The starting design is a 94-residue helical minibinder set against a DUF6922 domain-containing protein from the Parcubacteria group. Every structure and every gain or loss in binding described here comes from computation, and none has been checked by experiment.

Target sequence: MLPNFLQTALWSYDLKKMTKNRYKNLIITQILNFGDWRQLQWLLQNYSAKEIKEVLKNPARGMWRADVINYWEKIFNIRIPKSKALKALWPPYAK

Starting binder: MSKEMREMLKDSKKYYKKAKKAAKNGSKDEKEMAKIAKEVVKLLKGESITIEQAEKFKKEASGLYNENSDQEDFLRVDLLLSLDRILFYLRRNA

Predicted starting complex, target first:
Amino acid sequence: MLPNFLQTALWSYDLKKMTKNRYKNLIITQILNFGDWRQLQWLLQNYSAKEIKEVLKNPARGMWRADVINYWEKIFNIRIPKSKALKALWPPYAK
Amino acid sequence: MSKEMREMLKDSKKYYKKAKKAAKNGSKDEKEMAKIAKEVVKLLKGESITIEQAEKFKKEASGLYNENSDQEDFLRVDLLLSLDRILFYLRRNA
Repeated sequence: MLPNFLQTALWSYDLKKMTKNRYKNLIITQILNFGDWRQLQWLLQNYSAKEIKEVLKNPARGMWRADVINYWEKIFNIRIPKSKALKALWPPYAK
Repeated sequence: MSKEMREMLKDSKKYYKKAKKAAKNGSKDEKEMAKIAKEVVKLLKGESITIEQAEKFKKEASGLYNENSDQEDFLRVDLLLSLDRILFYLRRNA
């Protein structure tokens, strides 16, 4: 069962119906985009760097802001293919 | 000391303990991360850390990369996030 303090990053979801493993991609995506310090620390304690990087390298369509993608590229020292990053942006074609 | 500063200090001590352990038989980069963490704890204790110092530590930490171990890279990422938390606090209270 997910801890209740994640609710503010997962505001439209029922945490009682979610598990860490089944909703991995969604949880990682939401916390990287909207998480506070405590939620980010939980993320790092509950997923591997490989799992987090995989979500970043395959960002879900329309789920990301450009400044967030750029921040995490820099933090994890990875390159996200430009074609994938552009498709992930909200709003579309954001600079 | 504010509540947020006390929490940052507590978390920085926890990080330093982890970084120090990793540095004992670790790479040059792991030893440097522990050195940065030690200095961050010292400056937080004295409530004397500046935006310029934290930015300098962040630049130094960003260059500490170990392609041979995801766990060592996670040590770097955790340090970078901790420094950004400190920077956010300092910029808000400037």

The binder meets a mostly helical patch of the target with its fourth helix. Binder F74, V77, L80 and L81 form a nonpolar strip against target residues that include L44, Y71, W72, I75 and F76. Around it, binder D73 pairs with target K53, R76 hydrogen-bonds to the backbone of target I75, D84 bonds to target Y71, and R85 lies against target W37. From outside this helix, binder D11 bonds to target W37 and Y65 touches target N77. Each variant is compared with the template, the best design up to that point.

Binder L80, in helix 4, rests against target I75. Is the L80I variant worse at binding than the template?

Prediction: Yes, worse. Isoleucine still touches target I75, and binder L81 picks up target W37, so lost contacts do not explain the result. Isoleucine branches next to the backbone and may fit this helical position less comfortably than leucine.

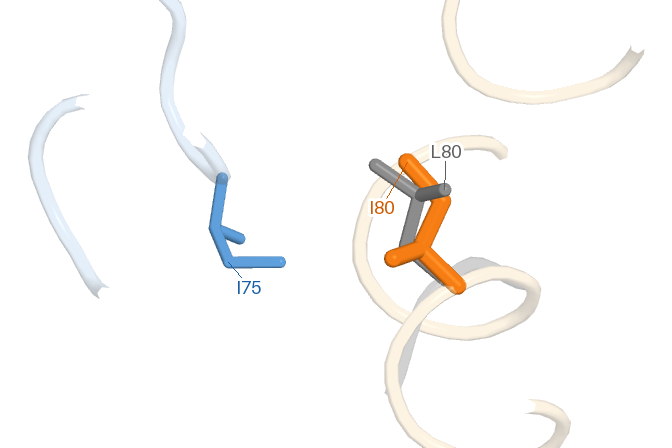
L80I beside target I75, with the old side chain in gray, the new one in orange and the target in blue. Dashes in these pictures mark polar contacts in a single prediction; the discussion ignores those that don't recur across predictions.

Binder R85, further along helix 4, lies against target W37. Assuming the R85G variant were built, would it beat the template at binding the target?

Prediction: Probably not; it would fall far short. No reliable bound arrangement emerges. Glycine leaves nothing to cover the tryptophan ring and tends to loosen a helix, and either effect could be responsible.

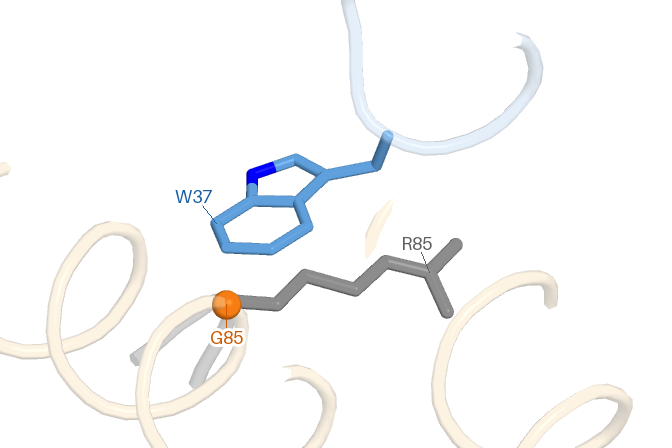
R85G beside target W37.

Binder E30 sits in helix 2 and makes no lasting contact with the target. Should I expect E30L to leave binding intact, or change it?

Prediction: Leave it intact. The leucine also stays clear of the target. The hydrogen bond from binder D11 to target W37 disappears at no evident cost, which suggests that it contributes little.

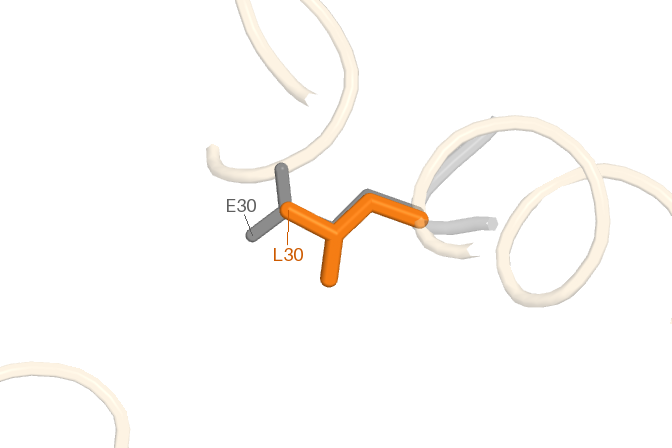
E30L, with no target residue near enough to be drawn.

Binder E39, also in helix 2, has no consistent partner on the target. Does the E39K variant lose affinity?

Prediction: No, affinity is about the same. The lysine finds no partner either, so the reversed charge is probably too far from the interface to matter.

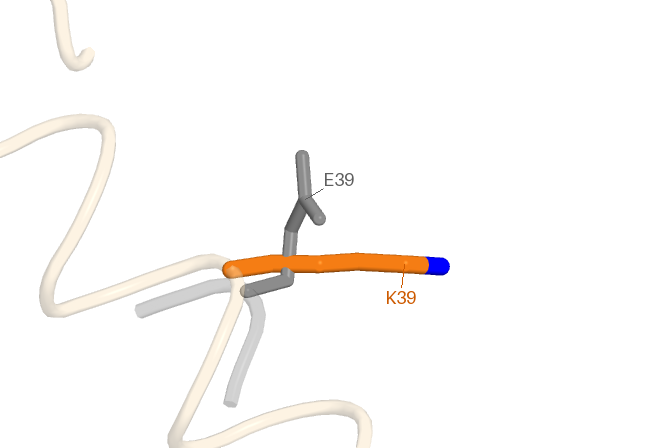
E39K, with no target residue within drawing range.

The template still has leucine at position 80, against target I75. Does the L80F variant bind less well?

Prediction: Yes, far less well. The complex cannot be modelled with confidence. A broad, rigid ring may be too much for the space that leucine fills.

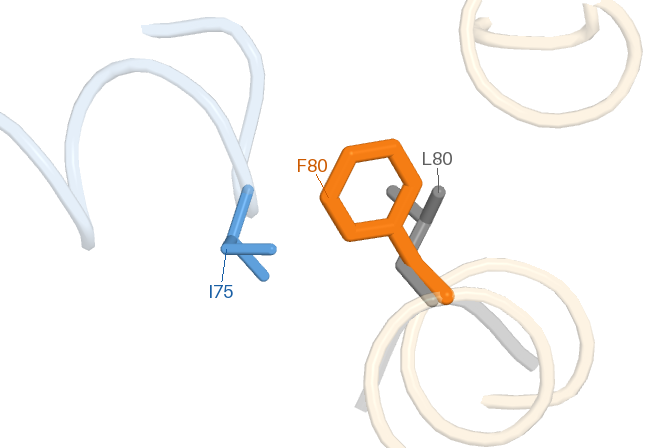
L80F next to target I75.

Binder L81 nestles among target Y71, W72 and I75. If the L81P variant were made, would it outdo the template?

Prediction: Probably not; it would trail by a wide margin, with no dependable pose on the target. Proline lacks the backbone NH that a helix needs and cannot reach as far as leucine, so it likely disrupts both helix 4 and its nonpolar contacts.

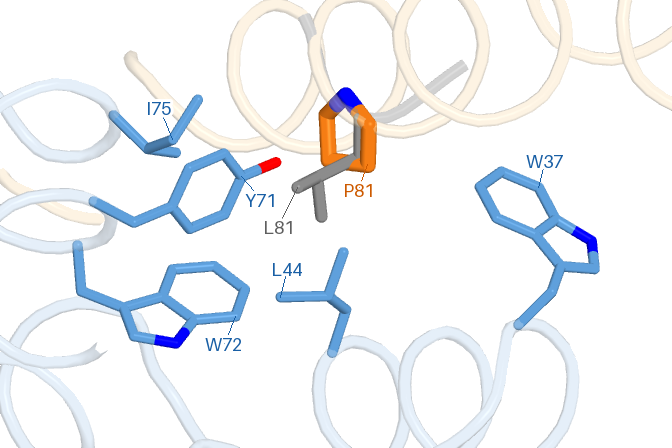
The L81P variant laid onto the earlier design's pose, with target W37, L44, Y71, W72 and I75.

Binder S82, in helix 4, only grazes target W37. Should I expect S82N to alter binding?

Prediction: No, binding stays much as it is. Asparagine grazes the same tryptophan, while binder L81 gains contact with target W37 and binder Y65 lets go of target N77. Position 82 seems peripheral enough to accept this slightly larger polar group.

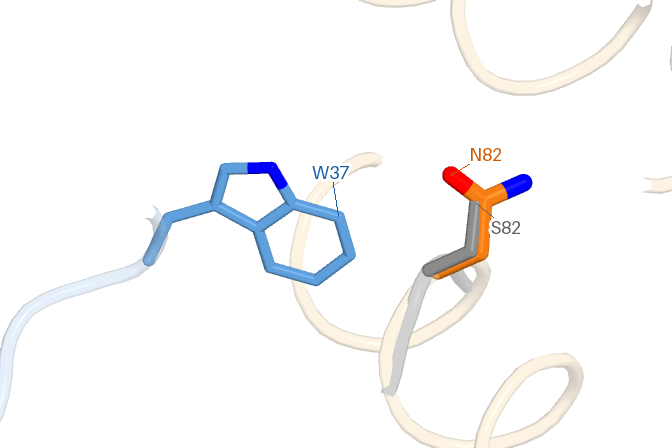
S82N near target W37.

Binder D78, in helix 4, makes only glancing contact with target Q41 and L44. Does the D78N variant give up affinity?

Prediction: No, it gains a great deal. The asparagine forms a hydrogen bond to target Q41. It has nearly the shape of aspartate, but its amide can donate hydrogen bonds as well as accept them. Being neutral, it is probably also easier to shield from water beside target L44. D78N is carried forward in the new template.

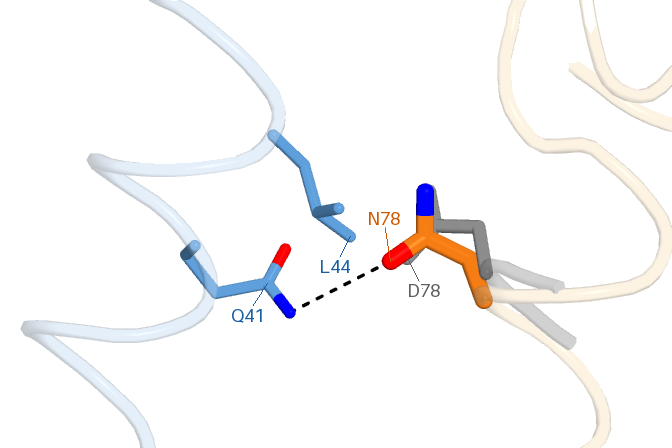
D78N with target Q41 and L44.

Binder D70, near the start of helix 4, brushes target A49. Is the D70E variant a weaker binder than the template?

Prediction: Yes, weaker. The longer glutamate lies against target A49 and hydrogen-bonds to its backbone, and binder L81 adds a contact with target W37. These gains do not account for the decline, though the extra length may force a less favorable fit.

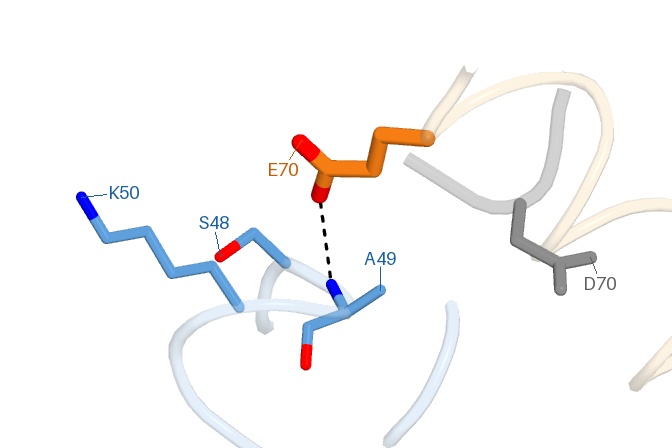
D70E with target S48, A49 and K50, the old binder laid onto the new pose.

Binder S82 still sits just within reach of target W37. Were the S82T variant built, would it bind better than the template?

Prediction: Probably not; it would fall short. Threonine touches the tryptophan just as lightly, and binder D70 gains contact with target A49 and bonds to the backbone of A49 and K50. The contacts offer no explanation. Since asparagine is tolerated here, threonine's branch next to the backbone is a likelier cause than size alone.

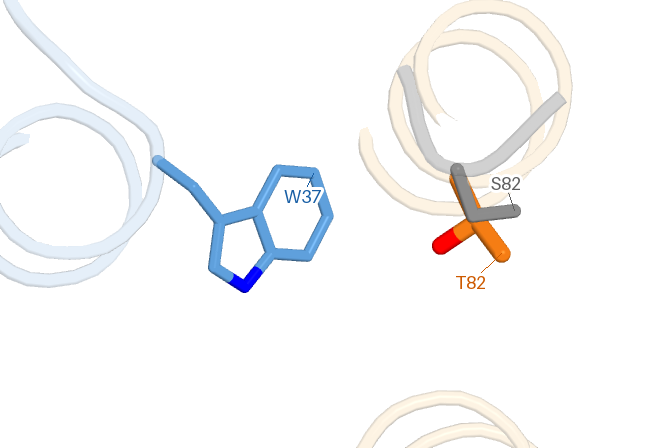
S82T near target W37.

Binder D84 lies against target Y71 and hydrogen-bonds to it. Should I expect D84E to preserve binding, or change it?

Prediction: Change it, much for the worse. Glutamate loses the hydrogen bond and merely skims target Y71 and W37. The bond from binder N78 to target Q41 goes too. With the charge unchanged, the likely problem is length: one more carbon misplaces the carboxylate and may unsettle the helix's position.

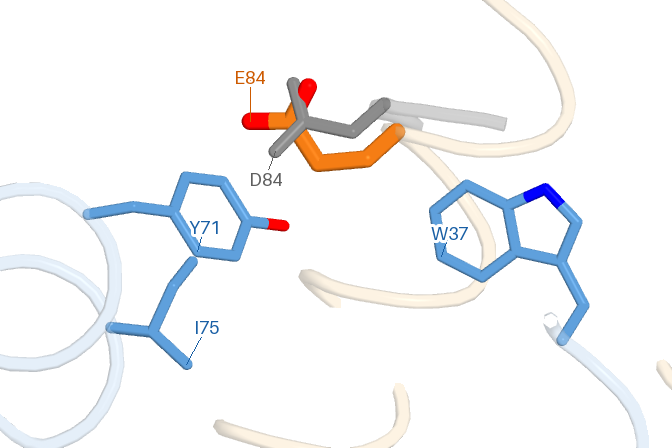
D84E with target W37, Y71 and I75.

Binder F74 is in contact with target L44, S48, A49, I52 and F76. Does the F74R variant lose affinity for the target?

Prediction: No, it gains affinity. Arginine gives up target I52 and F76, keeps L44, S48 and A49, and adds a hydrogen bond to the backbone of L44. Binder D70 also settles against target S48 and A49, bonding to the backbone of A49. The site lies where a target helix gives way to a loop, and it plausibly suits a side chain with a nonpolar stem and a tip that can reach a backbone carbonyl. The template now carries both D78N and F74R.

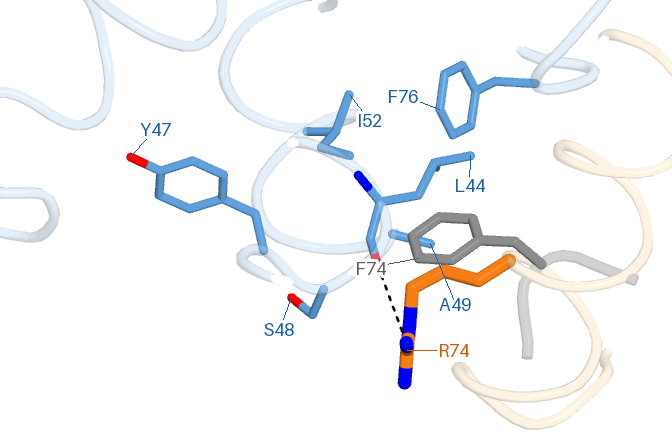
F74R with target L44, Y47, S48, A49, I52 and F76.

In this updated template, binder L80 still leans on target I75. Is the L80F variant worse at binding in this setting?

Prediction: Yes, much worse. This time the ring can be modelled against target I75, but keeping that contact is not enough. Together with the earlier results for phenylalanine and isoleucine, this suggests that the position needs leucine's particular shape as well as its nonpolar character.

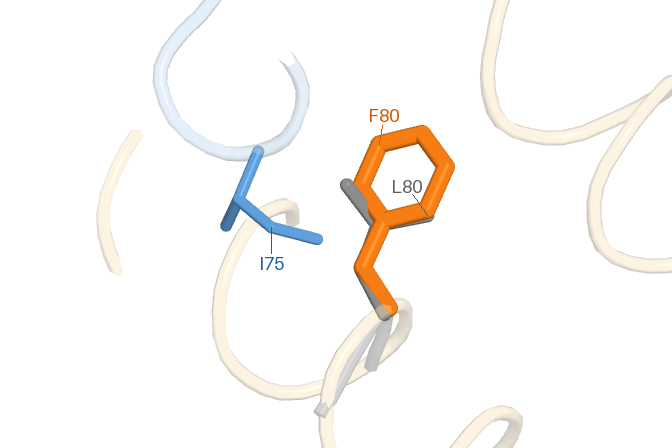
L80F in the updated template, beside target I75.

Binder D73 touches target A49 and forms a salt bridge with target K53. Assuming the D73E variant were built, would it beat the template?

Prediction: Probably not; they would be even. Glutamate keeps both interactions and also lies along target K53. A flexible lysine can presumably adjust to either length of acid, as the more rigid target Y71 may not for binder position 84.

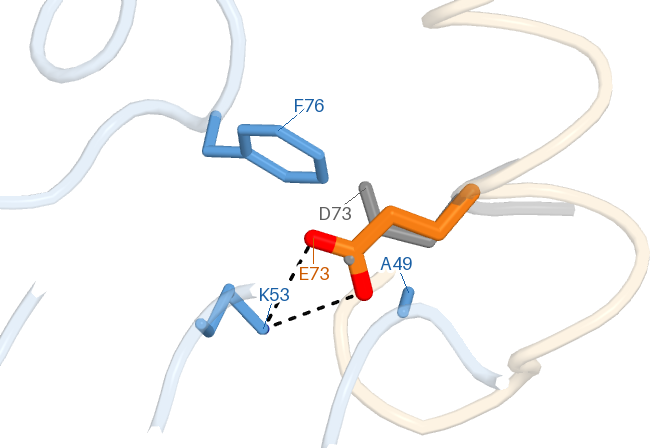
D73E with target A49, K53 and F76.

Binder Y65, in a loop, rests on target N77. Should I expect Y65K to shift binding or leave it alone?

Prediction: Leave it alone. Lysine rests on the same asparagine, so this outlying contact appears not to need an aromatic ring.

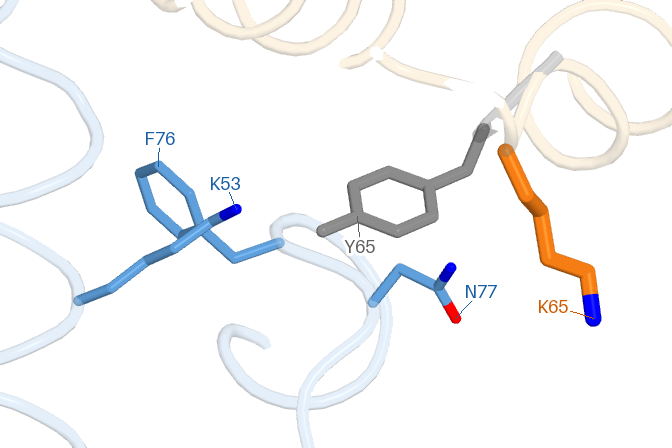
Y65K with target K53, F76 and N77.

Binder S82 remains in faint contact with target W37. With D78N and F74R in place, does the S82N variant lose affinity?

Prediction: No, affinity is preserved. Asparagine now sits more fully against the tryptophan, but with no clear benefit, which again suggests a peripheral position.

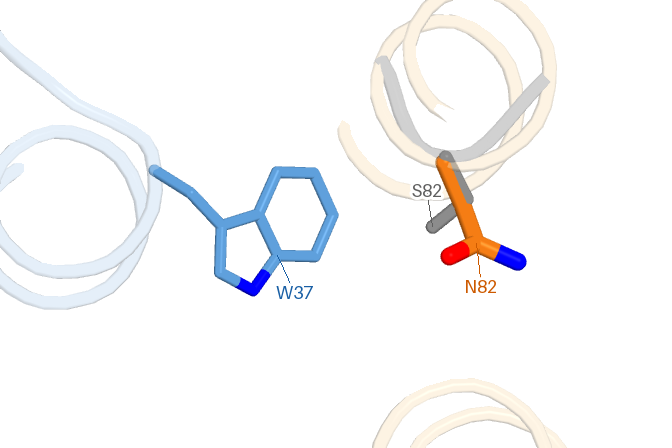
S82N in the updated template, beside target W37.

The best design overall is the starting binder with D78N and F74R. Its interface is modelled with confidence, and it is predicted to bind far better than the starting design.

Final binder: MSKEMREMLKDSKKYYKKAKKAAKNGSKDEKEMAKIAKEVVKLLKGESITIEQAEKFKKEASGLYNENSDQEDRLRVNLLLSLDRILFYLRRNA

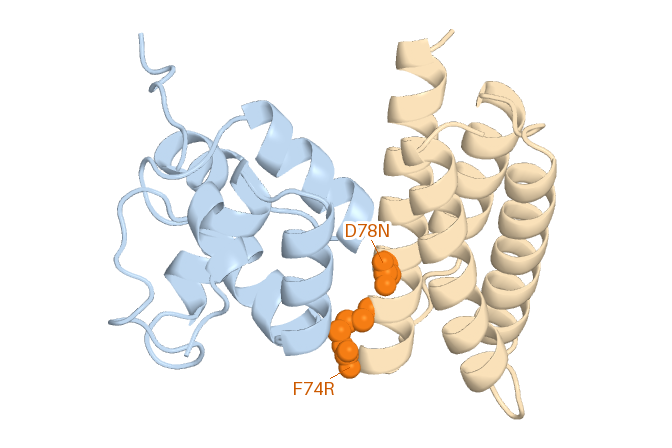
The whole final complex, with the target in pale blue, the binder in pale orange and the side chains that differ from the start as orange spheres.

For this target, the predictions favor an unbroken helix 4 with an aliphatic center. Binder V77 covers target L44, I75 and F76, L80 meets target I75, and L81 meets target Y71 and W72. Around that center they favor well-placed polar groups: arginine at 74 for the backbone of target L44, a neutral amide at 78 for target Q41, and the short aspartate at 84 for target Y71. They also favor keeping R85 against target W37 and aspartate at 70 beside target A49. Either acid serves at 73, opposite target K53, and binder positions 30, 39 and 65 tolerate the changes tried, as does 82 with asparagine.

The predictions argue against proline at 81, glycine at 85, isoleucine or an aromatic ring at 80, threonine at 82, and lengthening the acids at 70 and 84. In these models, the fit and chemistry of each side chain count for more than simply touching more of the target.